The patch of target under the binder had an oily center and a charged rim. A proline-bearing loop lay near a methionine at the end of a helix, with arginines and acidic residues on either side. The target was a glutathione S-transferase family protein from a Myxococcales bacterium, possibly just one domain of it.

Target sequence: MLTLYIADYASVPVIRCSPPSWMAHLTLAEKGLAHRVVRLRFDAGEHRTPEMLALNPRGSVPILVDGEQVVHETLALLEYVEFVHPAPALLPPGAPARGLALTRLHEAGVLKDHGRALFGHLMRGGEASETAALGAAFEAELGLWEQAVADQPWVAGPRLSLADIAVFTYVACAVQLGLDLGRWPCMAAFYTRMRRRSAVRATWPETWTTPPPATPPWPQAESFTRP

Starting binder, a minibinder of 88 residues: SEAFRRELFRQAQILYRGFRRAKRNGDDPVPAFDNFLRWNDRHGRGEPAYRGTRASVLEARAVAARGPAALDEAQAALEKFLDRYFNN

Predicted starting complex, target first:
């Protein structure tokens, strides 16, 4: 029995989603794995009860419980699921392709860091006037991911991998806040490809019921800042 | 209660915004901490998170009180506390 502990998306301010939680949920859905989902209200501190801290002393989610095995740290959780349930594969076989996919998966941690800085500032109630550098850093990182999908459909090659799942969840949060992917046409195409997947539809945050705003709450890069 | 948790969240955002404004303007940020602490003492004493919230905010306040050279460290401490409730 798989039990996945994630954030209750309605309890997460501003973005109304949790990319680490969604990454884990989406990975289970792509694997077609039967699982139970426990949603924890962050605004109620449910992720920091003694029971939850016994599973993860840092008090973060996602947490996967697989029988007696407890796995936390999002990227470790994704790799654990791939290891225990290798089909359908979300990492390629063979050293060159697997090496690239693992590189991209861990590079998605850089996008995560920029997303956490930008979205975290907004979620803390920080003023929009202080978002320019944070937005610019996030968008510069998107430029690198644009290059990764410039000549292939997925960030690590011809087939979907864990790296695509990790990148997609942070990009989706930015899009839902109003980011226009038009400046990154290959990322826009990647986003559309991900959106078409049944696992993405099945795990799409229930909080995201309306069209995103026309513009994000940070200034987008202007033409003079293009590479 | 849900109503208290929403107000705690709102008060935490007011603190963060007040701290950031004071830091940006070269003003003393300590009053923003004191406003939160007074609110929490008045309304939070019966809540399970009262002591932990108070301790975390006092820690960040103590760093901020050291003066302008400590404000980056104070910001990091305050963000760590807030992220406990707003980020995962």
């Amino acid at each position: 029995m798989l039990t996945l502990y994630i954030a209750d998306y309605a309890s997460v301010p501003v973005i109304r989603c949790s990319p680490p939680s969604w990454m884990a949920h989406l990975t289970l859905a792509e694997k077609g794995l039967a699982h139970r989902v426990v949603r924890l209200r962050f605004d109620a501190g449910e992720h920091r009860t003694p029971e939850m801290l016994a599973l993860n002393p840092r008090g973060s989610v996602p947490i996967l419980v697989d029988g007696e095995q407890v796995v936390h740290e999002t990227l470790a959780l994704l790799e654990y699921v791939e290891f225990v349930h290798p089909a359908p594969a979300l990492l390629p076989p063979g050293a060159p392709a697997r090496g690239l996919a693992l590189t991209r998966l861990h590079e998605a941690g850089v996008l995560k860091d920029h997303g956490r800085a930008l979205f975290g500032h907004l979620m803390r109630g920080g003023e929009a006037s202080e978002t320019a550098a944070l937005g610019a850093a996030f968008e510069a990182e998107l430029g690198l991911w644009e290059q990764a999908v410039a000549d292939q459909p997925w960030v690590a090659g011809p087939r979907l991998s864990l790296a695509d799942i990790a990148v997609f969840t942070y990009v989706a949060c930015a899009v839902q806040l109003g980011l226009d992917l038009g400046r990154w046409p290959c990322m826009a195409a990647f986003y559309t490809r991900m959106r078409r997947r049944s696992a993405v539809r099945a795990t799409w945050p229930e909080t995201w019921t309306t069209p995103p705003p026309a513009t994000p709450p940070w200034p987008q890069a202007e033409s003079f800042t293009r590479p | 209660s849900e109503a208290f948790r929403r107000e705690l969240f709102r008060q935490a955002q007011i603190l963060y915004r007040g701290f950031r404004r004071a830091k940006r303007n070269g003003d003393d940020p300590v009053p923003a901490f004191d406003n939160f602490l007074r609110w929490n003492d008045r309304h939070g004493r019966g809540e399970p998170a009262y002591r932990g919230t108070r301790a975390s905010v006092l820690e960040a306040r103590a760093v901020a009180a050291r003066g302008p050279a400590a404000l980056d460290e104070a910001q990091a401490a305050l963000e760590k506390f807030l992220d406990r409730y707003f980020n995962n």

Every structure here was modelled, and every change in binding was judged by computation, without laboratory measurement. The binder's first helix ran from the target's R41 past P13 to E127 and E130, while its fourth helix and tail lay against the target's M123, R124 and R48. Each step made substitutions in the binder, starting from the best design so far, the current lead.

The first step paired R17S with R84A. Binder R17 had hydrogen-bonded to the backbone of target G125 and leaned on E127, while binder R84 had met the target's H47 backbone and R48. Predicted affinity was far lower, and no reliable bound arrangement emerged. Shortening both arginines probably cost contacts, though their shares could not be separated.

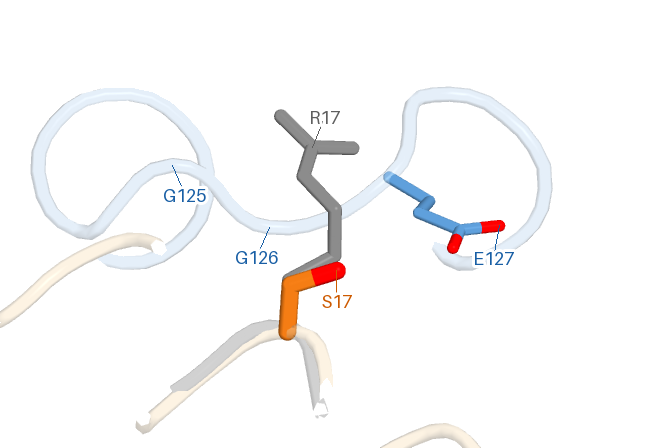
R17S, laid onto the earlier design's pose near target G125 and E127, with the old side chain gray, the new one orange and target residues blue. Each close-up shows one of several predicted models, with close polar atoms joined by dashes; the discussion ignores those that don't recur across predictions.

Next came N87F, in the binder's tail, where the asparagine had rested on target M123. The predicted effect was positive, and F87 was carried forward. The ring reached the target's P13 and R124 as well as M123, and this largely nonpolar surface probably suited it better than a polar amide.

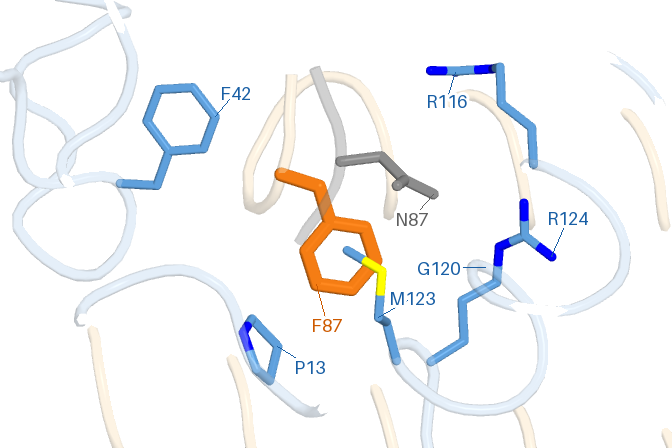
N87F among target P13, M123 and R124.

R5K and N88Q then went in together. In the current lead, R5 lay on target A44 and G45, and N88 on target S60. Predicted affinity was lower. The lysine kept only A44, and the glutamine just grazed the target's F42 and R116, so either loosened contact might have been responsible.

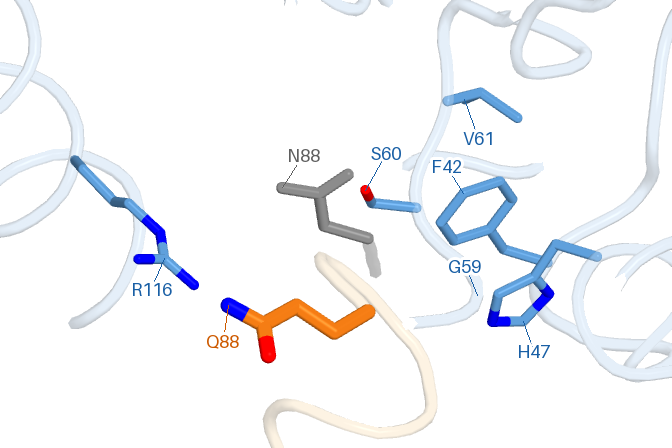
N88Q near target F42, S60 and R116.

N88K changed that same terminal asparagine alone, beside target S60. Its predicted effect was negative. The lysine still touched S60, but binder D83 lost a salt bridge to target R116, and binder Y85 a hydrogen bond to target H47. Added positive charge near the target's arginines may have unsettled the tail.

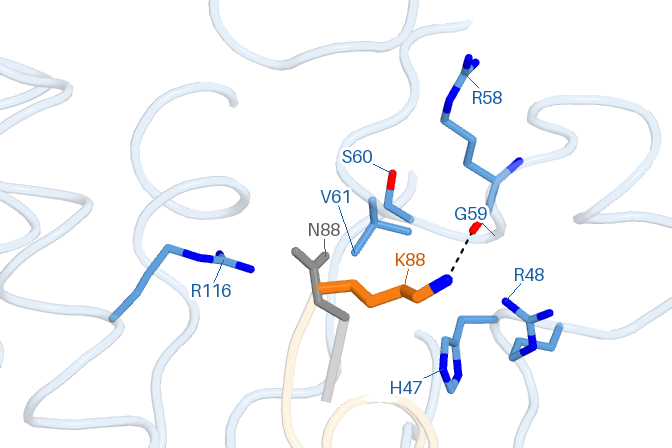
N88K with target R48, S60 and R116.

The following step combined R17E, at the hydrogen bond to target G125, with E79Q, at a salt bridge to target R124. Predicted affinity was much lower, with no dependable model of the complex. One substitution put an acid near target E127 and the other neutralized a partner of R124, so both were plausible causes.

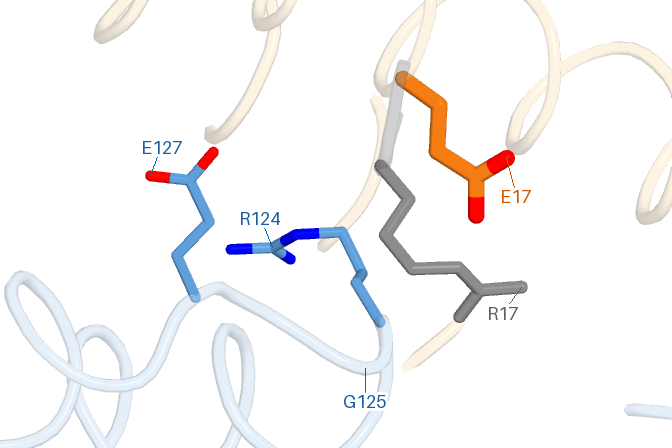
R17E near target G125 and E127.

F86V shrank a fourth-helix phenylalanine that only brushed the target's F42 and H47 in the current lead. The predicted effect was strongly negative, and the binder could not be placed with confidence. Such light contacts did not explain so large a loss.

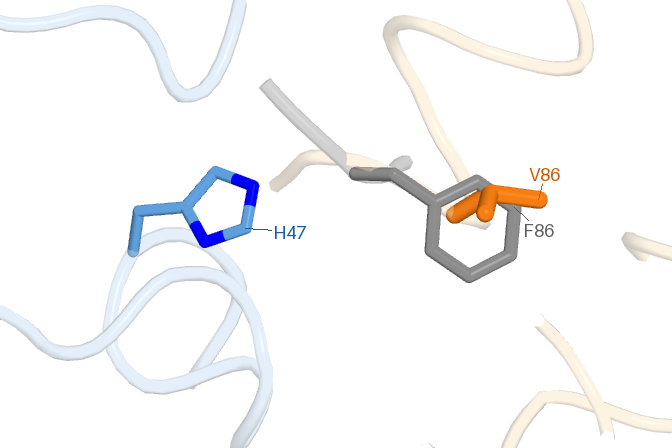
F86V, laid onto the earlier design's pose near target H47.

N88Y put an aromatic ring where the asparagine had touched target S60. Predicted affinity came out lower. The tyrosine nestled among the target's V12, I15, S18, P19 and P20 and hydrogen-bonded to R116 and Y170. But the binder shifted, and its first helix lost contact with target A44, G45 and G126. Fitting the ring may have cost more elsewhere than it gained locally.

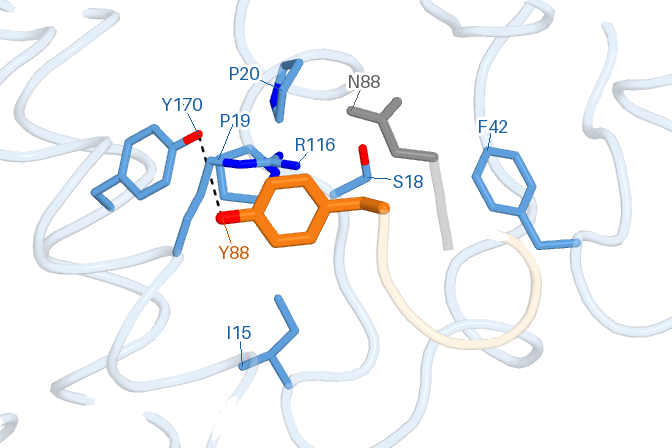
N88Y among target I15, P19, P20, R116 and Y170.

Then came E47H with R84D. Binder E47, in a loop, had no stable contact with the target, and binder R84 pressed against the like-charged target R48. Predicted affinity was higher, and both substitutions entered the current lead. In a shifted pose, the new histidine touched target A44, while D84 formed a salt bridge with R48 and a backbone hydrogen bond to the target's own H47. Turning repulsion into attraction was a likely reason, though neither substitution was tested alone.

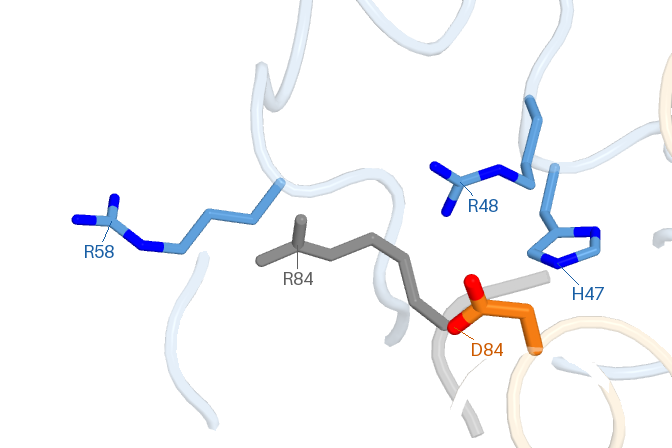
R84D facing target H47, R48 and R58.

E79D and D84N followed, changing the acids that now lay on target R124 and paired with target R48, respectively. The predicted effect was negative. The pose moved, and D79 made a salt bridge to R124, but N84 kept only the backbone hydrogen bond. Losing the charge pair with R48 may have contributed.

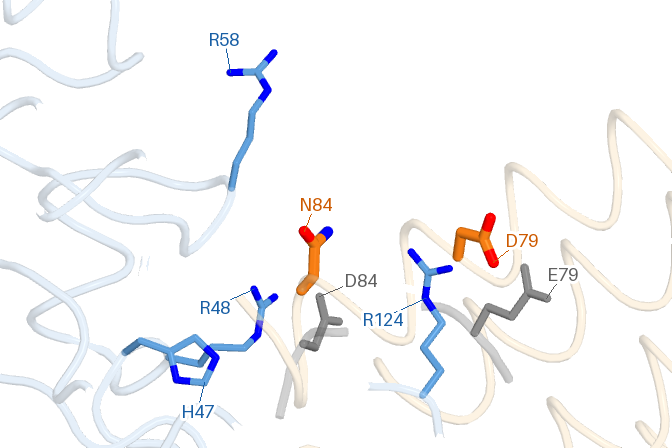
D84N and E79D with target H47, R48 and R124.

E79Y, on its own, replaced the glutamate lying against target R124. Predicted affinity was far lower, and the modelling found no convincing pose. Presumably a bulky, neutral ring was a poor substitute for a flexible acid beside that arginine.

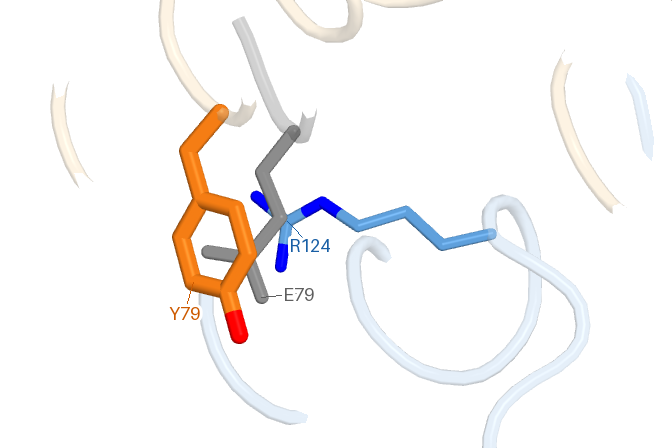
E79Y beside target R124.

F86A removed a ring that by now sat on the target's P13, D43 and M123. The predicted effect was heavily negative, with no trustworthy placement of the binder. Valine and alanine had both fallen short, suggesting that this position needed bulk, whether to cover the target or to support the binder's own helices.

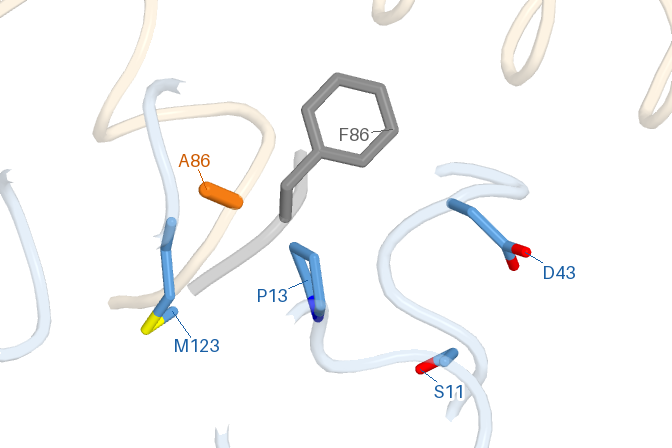
F86A with target P13, D43 and M123.

R5I changed an arginine that formed a salt bridge with target D43 while lying against the like-charged R41. Predicted affinity was much lower. Isoleucine still touched D43 but could not pair with its charge, and binder L82 slipped off target M123. The arginine's reach and charge apparently outweighed any repulsion.

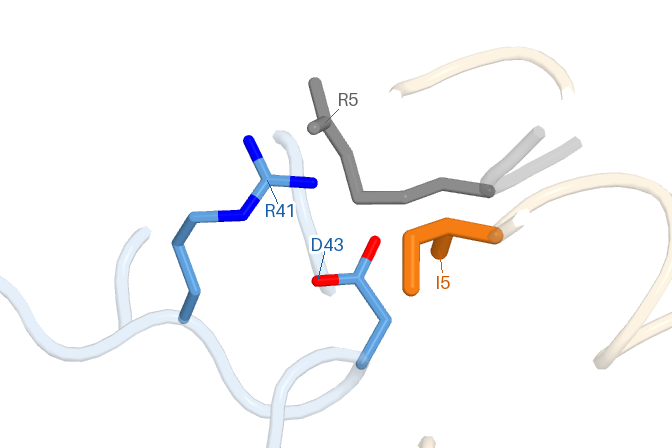
R5I next to target R41 and D43.

The next step joined D83E to Y85F. Binder D83 had a salt bridge to target R124, and binder Y85 lay on target R48 with a main-chain hydrogen bond to target D43. Though both substitutions were conservative, the predicted effect was strongly negative. E83 held no lasting contact, and F85 only rested on D43. Side-chain length, the hydroxyl or both may have mattered.

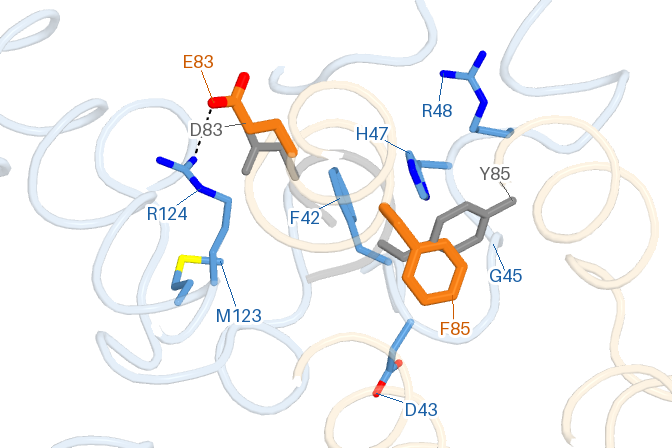
Y85F and D83E with target D43, R48 and R124.

E2R and R17M altered the first helix, where E2 skimmed target R41 and R17 hydrogen-bonded to target G125. Predicted affinity was far lower. R2 found no regular partner, M17 touched G125 without the hydrogen bond, and binder D84 lost its salt bridge to target R48. Repulsion from R41 and the missing bonds were all possible causes.

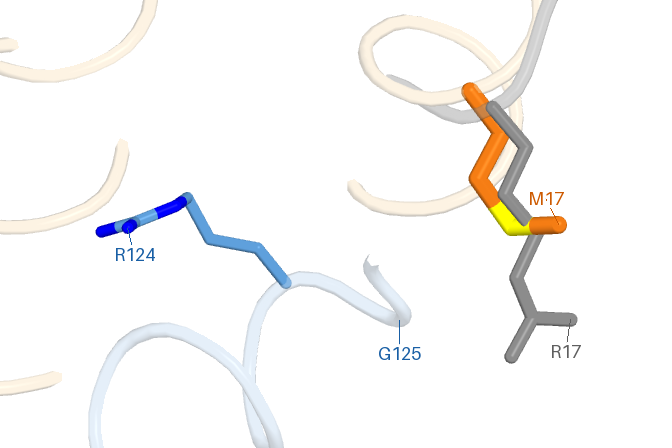
R17M beside target R124 and G125.

L82M exchanged a fourth-helix leucine that lay against target M123 and R124. The predicted effect was strongly positive, and this became the current lead. Methionine touched the same residues, so the contacts alone did not account for the gain. Its unbranched, flexible side chain may simply have fitted more closely.

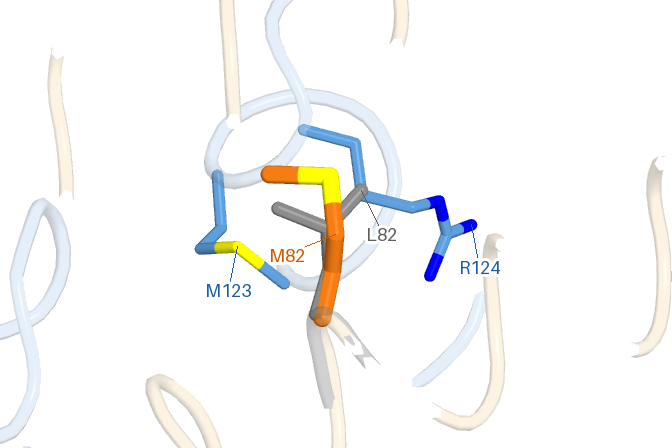
L82M against target M123 and R124.

R20V replaced an arginine that formed a salt bridge with target E130. Predicted affinity was lower. The short, neutral valine only just reached target E127, and the lost charge pair was the likely cost.

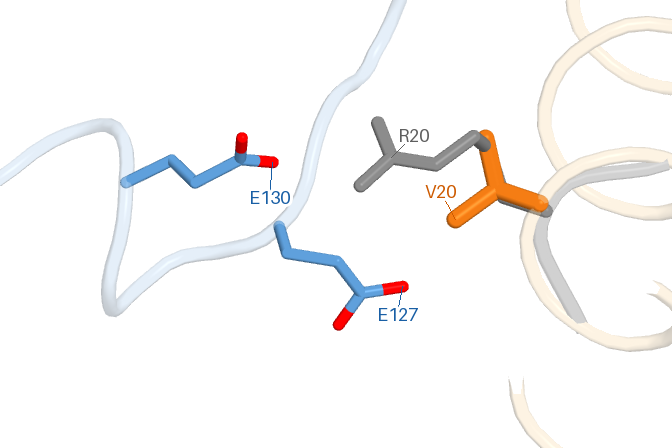
R20V near target E127 and E130.

M82E placed an acid where methionine had lain on target M123 and R124. Its predicted effect was large and negative. The glutamate touched R124 without forming a salt bridge and let go of M123, while binder E2 and R5 lost contacts with target R41. Despite the nearby arginine, this spot seemed to need a nonpolar side chain.

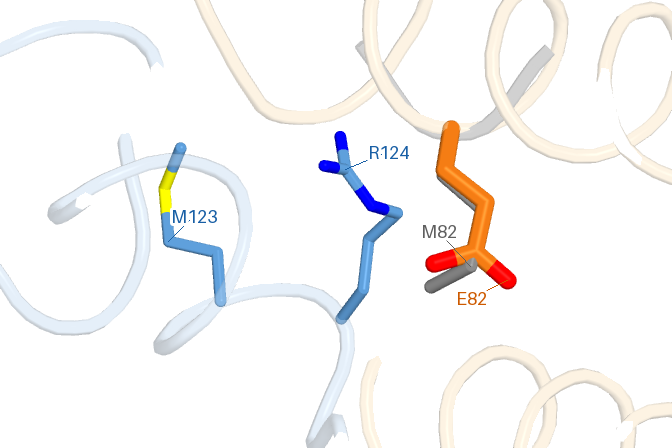
M82E with target M123 and R124.

R17S was then paired with A49L. R17 had donated its hydrogen bond to target G125, and A49, in the third helix, had sat on target A44. Predicted affinity was much lower. The serine made no consistent contact, the leucine lay on target G45 instead, and binder Y85 lost its main-chain bond to target D43. Lost reach, added bulk or both could have been responsible.

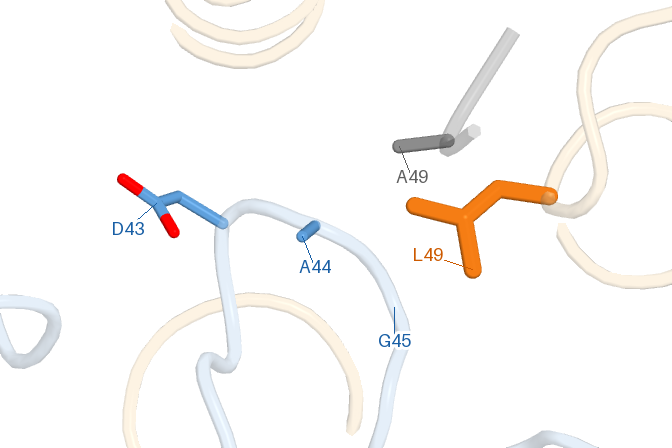
A49L near target D43, A44 and G45.

The best design overall therefore carried E47H, L82M, R84D and N87F. Its predicted affinity was far higher than that of the starting binder, and its interface was modelled with confidence.

Final binder sequence: SEAFRRELFRQAQILYRGFRRAKRNGDDPVPAFDNFLRWNDRHGRGHPAYRGTRASVLEARAVAARGPAALDEAQAALEKFMDDYFFN

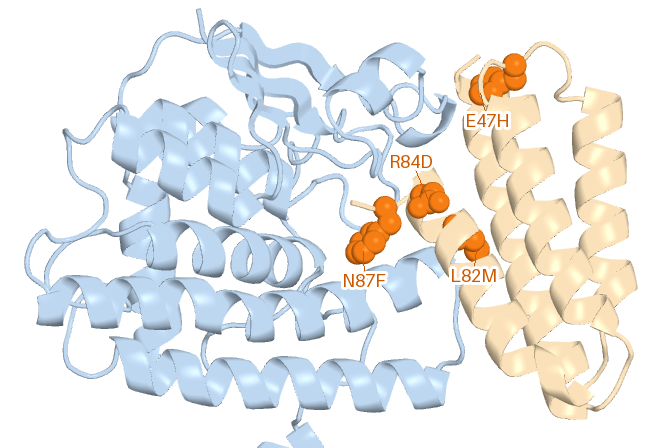
The whole final complex, with the target pale blue, the binder pale orange and the side chains that differ from the start as orange spheres.

For this target, the predictions favored a nonpolar cluster around its M123: flexible methionine at binder position 82 and phenylalanines at 86 and 87, the last finally reaching target I15, F119 and G120. Around that center they favored complementary charges, with binder R5 facing D43, binder R20 facing E130, and binder E79 and D83 beside R124. Aspartate at 84, facing target R48, and arginine at 17, bonded to target G125, also appeared useful, although both were only ever changed alongside other positions. At the binder's tip, asparagine was preferred to lysine or tyrosine. The things to avoid, by these predictions, were a small side chain at 86, an acid at 82, a bulky ring at 79, and nonpolar replacements for the arginines at 5 and 20.